# Fitting a nanobody to a Magnetococcus Ig-like domain

A surface of strands and loops that mixes small alanines and threonines with leucines, tyrosines and acidic groups poses a chemical problem: a binder must cover nonpolar atoms without stranding polar ones. Here that surface belonged to a bacterial Ig-like domain-containing protein from Magnetococcus.

Target: MSNCIDGTLGVNFTKRASRPDFQLGHTVRGNENTLWIYVLAAEAVATGSCTVNTTTYALTDAAGNHTAEAAFAAGEYGWVKQSAGLTV

Starting nanobody: QVQLVESGGGSVQPGESLRLSCQASGRDSFLFAMAWYRQAPGKQRELVARIWYSGRAEYGDSAWGRFTISRDNTRNTVYLQMTSLNVEDTAVYYCNGKAFEGSSYYREVDYWGRGTQVTVSS

Here is the predicted structure of the unmutated complex.
Amino acid sequence: MSNCIDGTLGVNFTKRASRPDFQLGHTVRGNENTLWIYVLAAEAVATGSCTVNTTTYALTDAAGNHTAEAAFAAGEYGWVKQSAGLTV
Amino acid sequence: QVQLVESGGGSVQPGESLRLSCQASGRDSFLFAMAWYRQAPGKQRELVARIWYSGRAEYGDSAWGRFTISRDNTRNTVYLQMTSLNVEDTAVYYCNGKAFEGSSYYREVDYWGRGTQVTVSS
Repeated sequence: MSNCIDGTLGVNFTKRASRPDFQLGHTVRGNENTLWIYVLAAEAVATGSCTVNTTTYALTDAAGNHTAEAAFAAGEYGWVKQSAGLTV
Repeated sequence: QVQLVESGGGSVQPGESLRLSCQASGRDSFLFAMAWYRQAPGKQRELVARIWYSGRAEYGDSAWGRFTISRDNTRNTVYLQMTSLNVEDTAVYYCNGKAFEGSSYYREVDYWGRGTQVTVSS
């Protein structure tokens, strides 16, 4: 849905992949000045609040400072959104 | 490197309770899952319980609703509350932790503690 980054269309923030499309920890800016970080799910993660470890970029289903806008299966790579007013 | 140190083992009588603890330490000690395994003499090591950073837990058949795993993420500690112990629970209990390692294609890595002896005898 919101797919504009760096003034170009190209990154699907809801895509999940079994192999990384980007380096873990890579950050990009999305629509409405949102910030997104590339992570690896350590467990299945539902849509909604989630936690990113800032050293390993492991994603867990624990409520935290990021939002998954699409679910992850364990072992999947993808993007999560930083909550407003917080940093990665 | 992550170091896991178990404590709380000992000798008890059937029907009694014990609480095991395992503390993770070391640089970059994020463990997305922690678990307790046990190994009785002459048997293969078996999963007792696992807990994810989110608090989701799973239990092996040996727990039989008698054991509860919990974790304190601020202390990097996992606990196993064991109740209604019987002689078949006698084993060395090992703490396990899972982390990712690597730079581009992260792989799961297991860390193991040295174990703590639990003995249940009358």

Each variant's structure and change in binding were computed, not measured. A script chose the mutations, all in the binder's three binding loops (CDR1 to CDR3), and applied them to the running best. Numbering is sequential along each chain, not an antibody scheme.

## 1. Ser54 and Tyr106

Serine 54 went to aspartate in CDR2 and tyrosine 106 to threonine in CDR3. The starting binder could not be placed reliably, so its contacts were unknown. The mutations rendered it less potent in predicted binding, with no dependable structure to explain why.

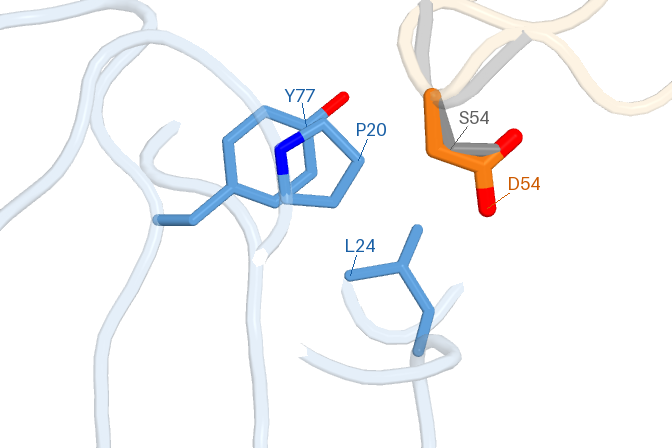
Ser54 to Asp near target Pro20, Leu24 and Tyr77, earlier binder overlaid (old side chain gray, new orange, target blue). Throughout, dashed lines are the polar contacts of just the one model drawn; a bond that most other predictions lack is treated as absent in the text.

## 2. Phe32 and Trp52

Phenylalanine 32 to leucine in CDR1 and tryptophan 52 to phenylalanine in CDR2 shrank two aromatic side chains. Predicted binding weakened, and the placement remained uncertain.

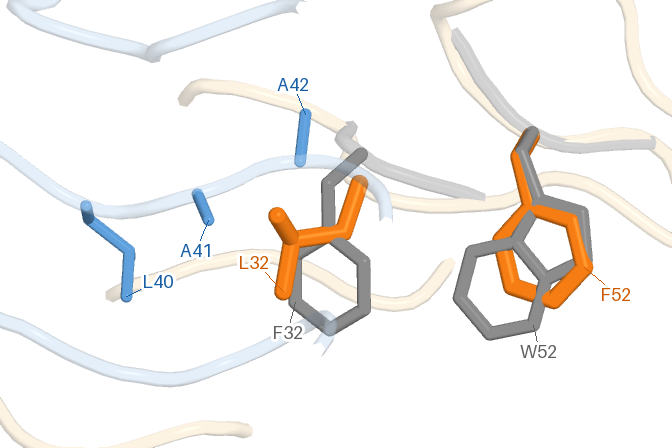
Phe32 to Leu and Trp52 to Phe near target Leu40, Ala41 and Ala42, earlier binder overlaid.

## 3. Tyr53 and Tyr106

Tyrosine 53 to serine in CDR2 and tyrosine 106 to arginine exchanged rings for a small polar group and a positive charge. Here computed binding fell, again without interpretable contacts.

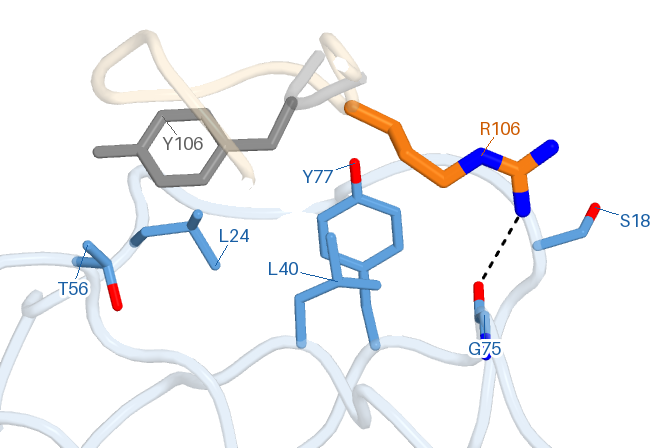
Tyr106 to Arg near target Leu24, Leu40 and Tyr77.

## 4. Trp52 and Tyr53

Tryptophan 52 to tyrosine and tyrosine 53 to tryptophan swapped neighboring rings. Relative to the running best, this made a poorer predicted binder, its position still unresolved.

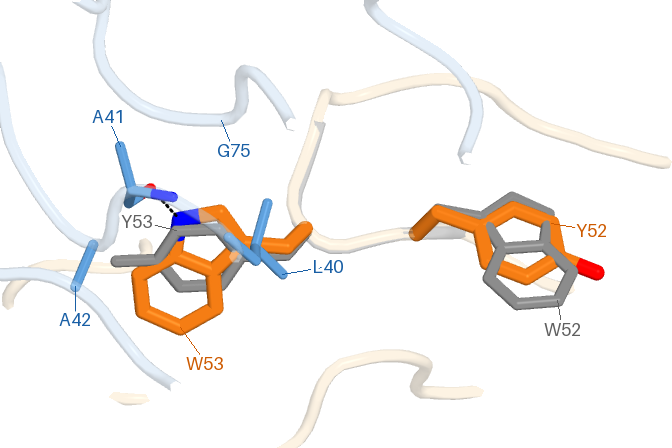
Trp52 to Tyr and Tyr53 to Trp near target Leu40, Ala41 and Ala42, earlier binder overlaid.

## 5. Phe30 and Tyr53

Phenylalanine 30 to leucine removed a CDR1 ring, and tyrosine 53 to phenylalanine removed a hydroxyl. The variant was expected to associate less readily and had no clear binding geometry.

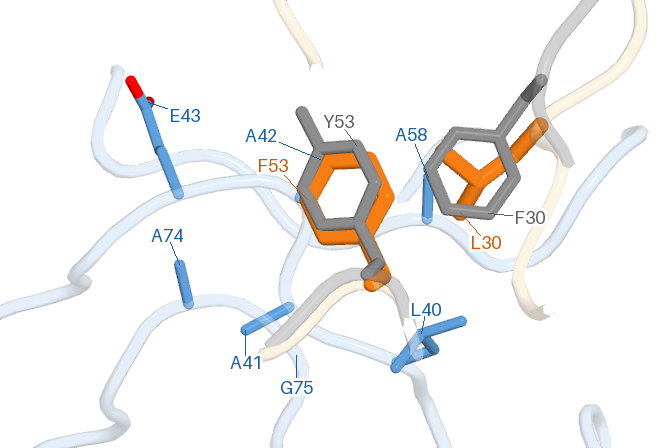
Phe30 to Leu and Tyr53 to Phe near target Leu40, Glu43 and Ala58, earlier binder overlaid.

## 6. Phe30 and Trp52

Phenylalanine 30 to tyrosine added a hydroxyl, while tryptophan 52 to phenylalanine reduced bulk. The pair was predicted to leave the binder holding less tightly, for no discernible structural reason.

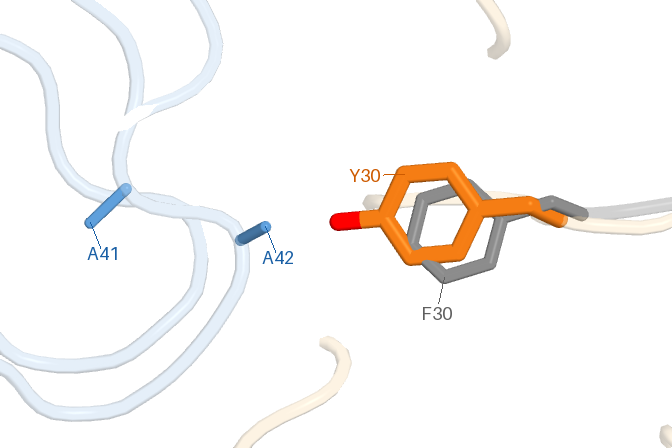
Phe30 to Tyr near target Ala41 and Ala42, earlier binder overlaid.

## 7. Arg56 and Tyr106

Arginine 56 to leucine in CDR2 and tyrosine 106 to phenylalanine both removed polar groups. They rendered modelled binding less potent, without settling the placement. The starting design remained the running best.

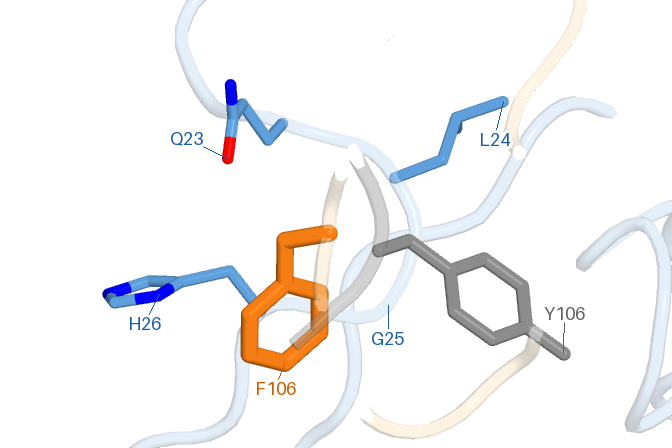
Tyr106 to Phe near target Gln23, Leu24 and His26, earlier binder overlaid.

## 8. Arg56 and Tyr106

Arginine 56 went to lysine and tyrosine 106 to proline, replacing residues with no known partners. Predicted binding improved greatly, and both mutations were carried forward.

The binder now had a credible position. Its Lys56 formed a salt bridge with target Asp61, and its Pro106 rested against target Leu24 and Leu40. Proline may have restrained CDR3 while offering a compact nonpolar surface, a combination that threonine, arginine and phenylalanine lacked. Neither mutation was tested alone, so credit could not be divided.

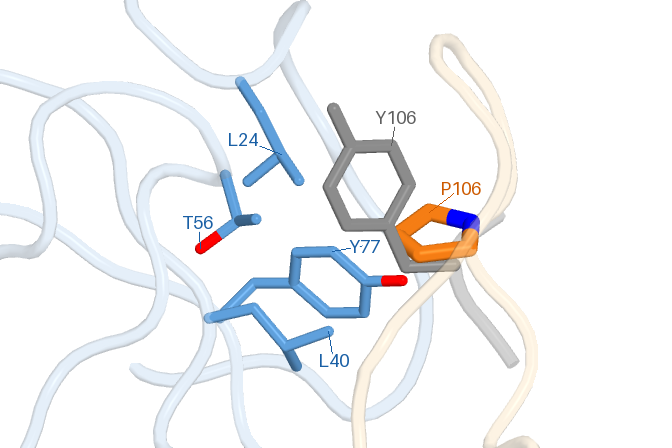
Tyr106 to Pro near target Leu24, Leu40 and Tyr77.

## 9. Phe30 and Phe100

Phenylalanine 30 went to tyrosine and phenylalanine 100 to tryptophan. The former had touched target Asn53, Ala58 and Thr60, and the latter, in CDR3, target Leu40, Ala42 and Ala58. Here computed binding dropped sharply. No reliable placement survived, perhaps because larger, more polar rings fitted poorly around target Ala58.

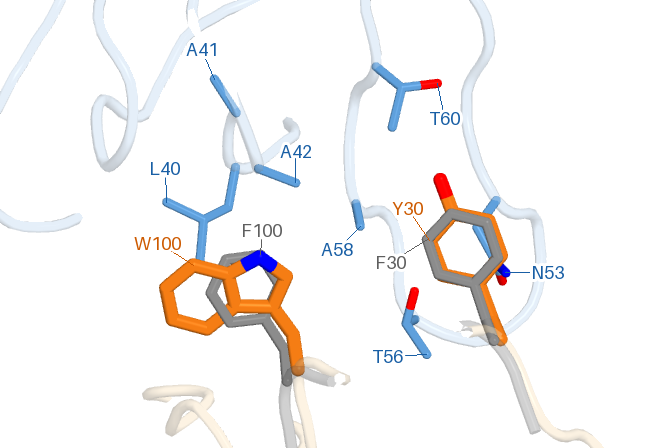
Phe30 to Tyr and Phe100 to Trp near target Leu40, Asn53 and Ala58.

## 10. Phe100 and Tyr105

Phenylalanine 100 to valine and tyrosine 105 to proline replaced rings lying on target Leu40, Ala42 and Ala58 and on target Pro20, respectively. This made a far poorer predicted binder, with uncertain geometry. Valine may have lacked reach, or the added proline may have distorted CDR3.

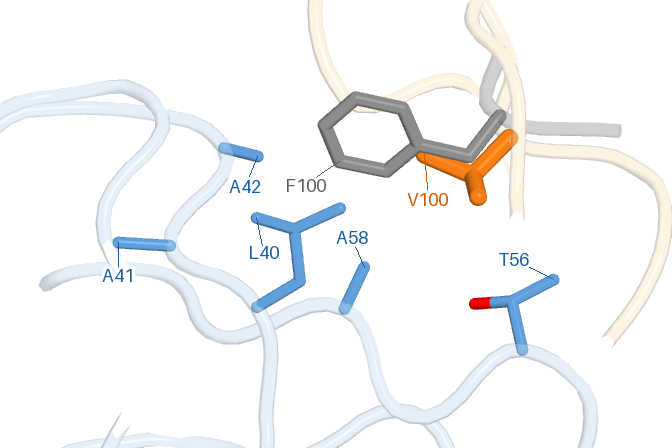
Phe100 to Val, overlaid on the earlier pose, near target Leu40, Ala42 and Ala58.

## 11. Tyr53 and Pro106

Tyrosine 53 and proline 106 both went to leucine. The tyrosine had covered target Thr60 and Ala62, and the proline target Leu24 and Leu40. The variant was expected to associate much less readily and could not be positioned confidently. Hydrophobicity alone apparently could not replace ring shape at one or both positions.

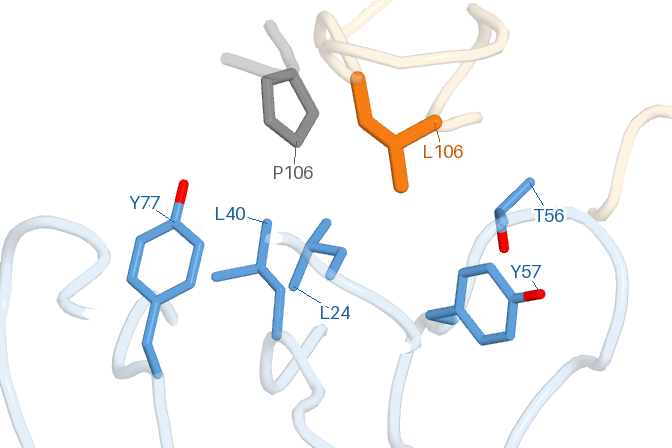
Pro106 to Leu, overlaid on the earlier pose, near target Leu24, Leu40 and Tyr77.

## 12. Phe30 and Ser54

Phenylalanine 30 went to isoleucine and serine 54 to threonine. The ring had met target Asn53, Ala58 and Thr60, while the serine had hydrogen-bonded to target Glu43 and nestled against target Asp61 and Ala62. Modelled binding became far looser, and the contacts indeterminate. Both replacements branch near the backbone, which may have crowded the interface.

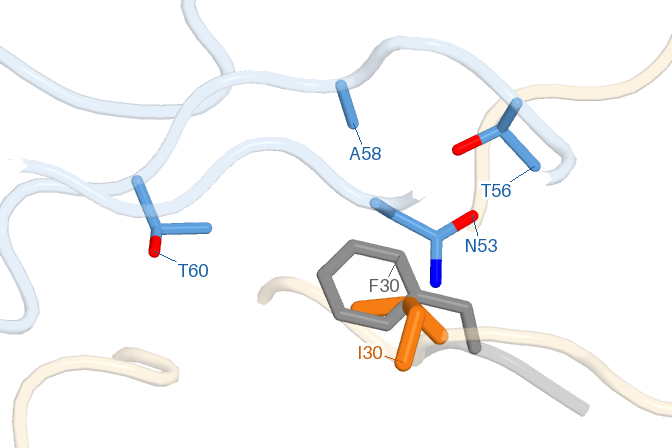
Phe30 to Ile, overlaid on the earlier pose, near target Asn53, Ala58 and Thr60.

## 13. Ser103 and Ser104

In CDR3, serine 103 went to valine and serine 104 to phenylalanine. The first had no consistent partner, and the second only grazed target Pro20. The pair rendered predicted binding more potent and joined the running best.

Binder Phe104 lay against target Gln23, which binder Val103 brushed, and binder Pro106 now reached target Tyr77. The larger nonpolar groups probably covered surface that the serines had left open.

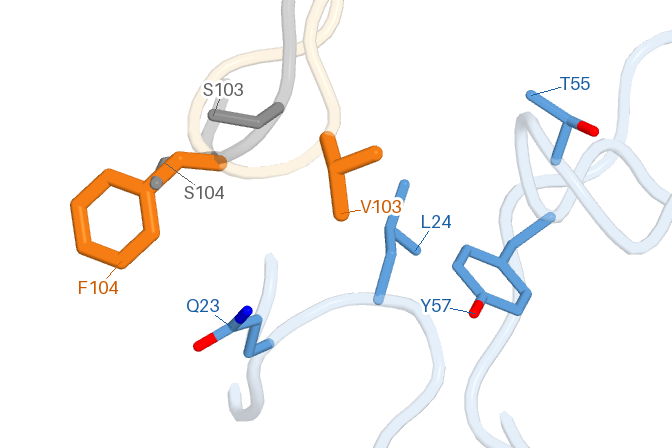
Ser103 to Val and Ser104 to Phe near target Gln23, Leu24 and Tyr57.

## 14. Phe30 and Phe104

Phenylalanine 30 to arginine and phenylalanine 104 to serine replaced the rings on target Asn53, Ala58 and Thr60 and on target Gln23, respectively. Computed binding weakened greatly, leaving no trustworthy arrangement. Lost ring packing or the cost of burying a charge could have been responsible.

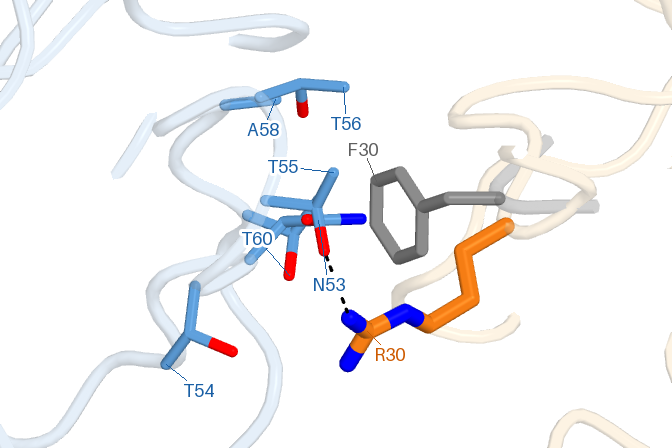
Phe30 to Arg near target Asn53, Ala58 and Thr60.

## 15. Trp52 and Tyr53

Tryptophan 52 went to phenylalanine and tyrosine 53 to lysine. The tryptophan had leaned on target Glu43, and the tyrosine on target Thr60 and Ala62. Here predicted binding fell steeply.

Binder Phe52 still met target Glu43, but binder Lys53 only skimmed target Thr60. Binder Phe30 also slid from its former partners to target Thr55 and Thr56, suggesting that the original CDR2 rings helped hold CDR1 in place on the target.

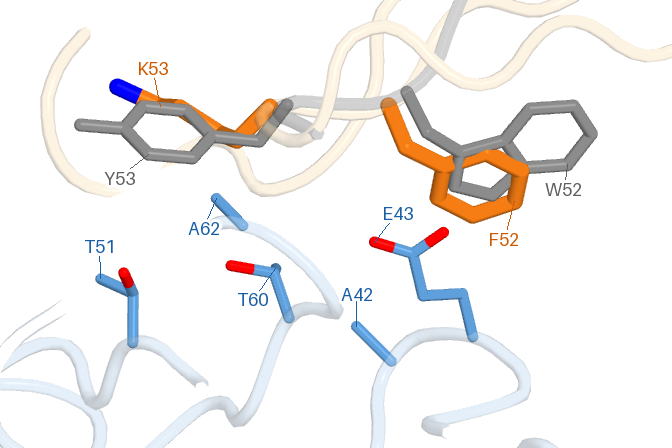
Trp52 to Phe and Tyr53 to Lys near target Glu43, Thr60 and Ala62.

## 16. Phe30 and Phe32

Phenylalanine 30 went to tyrosine and phenylalanine 32 to glycine. The first had sat on target Asn53, Ala58 and Thr60, and the second on target Ala42. Relative to the running best, this made a much poorer predicted binder with no dependable placement. Glycine may have left a gap, or the tyrosine hydroxyl may have lacked a partner.

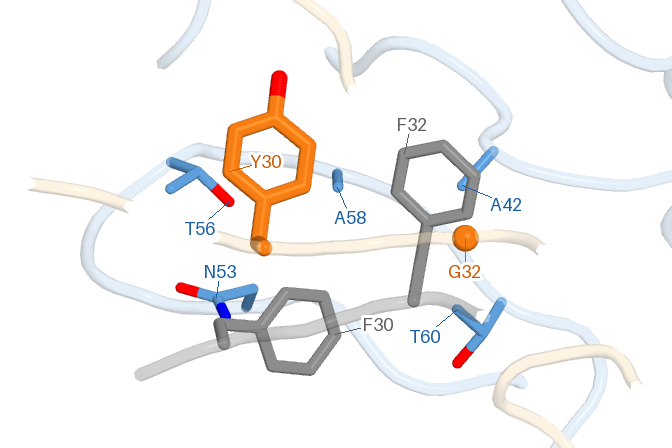
Phe30 to Tyr and Phe32 to Gly near target Ala42, Asn53 and Ala58.

## 17. Asp28 and Ala99

Aspartate 28 went to arginine in CDR1 and alanine 99 to glutamate in CDR3. The aspartate had brushed target Thr55, while the alanine had no lasting target contact. The variant was predicted to associate more readily and became the running best.

Binder Glu99 hydrogen-bonded to target Asn53 and Thr56, whereas binder Arg28 found no steady partner. Binder Phe30 gained packing on target Thr51 and a backbone hydrogen bond to target Asn53, ceding target Ala58 to binder Phe32. A carboxylate suits amide and hydroxyl donors, a plausible reason for the gain, although the mutations were never separated.

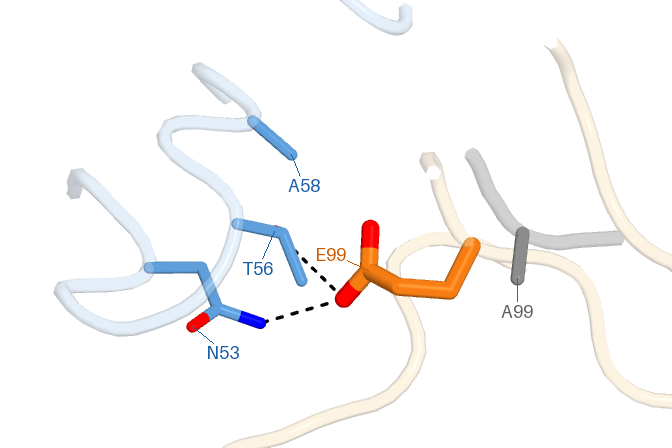
Ala99 to Glu near target Asn53, Thr56 and Ala58.

## What the target asked of a binder

Design 17 was the overall best, carrying Arg28, Lys56, Glu99, Val103, Phe104 and Pro106. Its predicted binding far exceeded the start's, though the interface was modelled with only moderate confidence.

Final nanobody: QVQLVESGGGSVQPGESLRLSCQASGRRSFLFAMAWYRQAPGKQRELVARIWYSGKAEYGDSAWGRFTISRDNTRNTVYLQMTSLNVEDTAVYYCNGKEFEGVFYPREVDYWGRGTQVTVSS

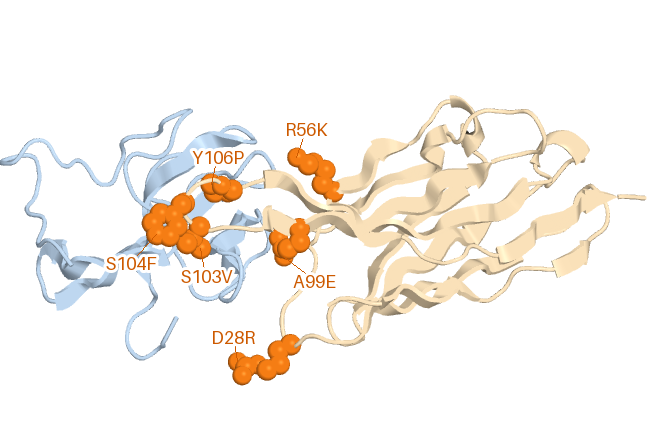
The final complex, with the target pale blue, the binder pale orange and mutated side chains as orange spheres.

The predictions favored aromatic rings over the target's small side chains: binder Phe30 across target Thr51 to Asn53 and Thr60, binder Phe32 and Phe100 on target Ala42 and Ala58, and binder Tyr53 on target Thr51, Thr60 and Ala62. Nonpolar CDR3 residues extended this cover, with binder Pro106 on target Leu24, Leu40 and Tyr77, binder Val103 on target Leu24 and Tyr57, and binder Phe104 on target Gln23.

They also favored matched polar groups. In the final model, binder Trp52 hydrogen-bonded to the backbone of target Ala42, and binder Glu99 to target Asn53 and Thr56. Target Glu43 took a hydrogen bond from the binder's small Ser54 and a salt bridge from its Lys56, which had earlier paired with target Asp61.

The predictions disfavored replacing the binder's rings at 30, 32, 52, 53, 100 and 104 to 106, or adding a branch at 54, although each warning came from paired mutations. Even substitutions that looked conservative appeared in designs with large predicted losses.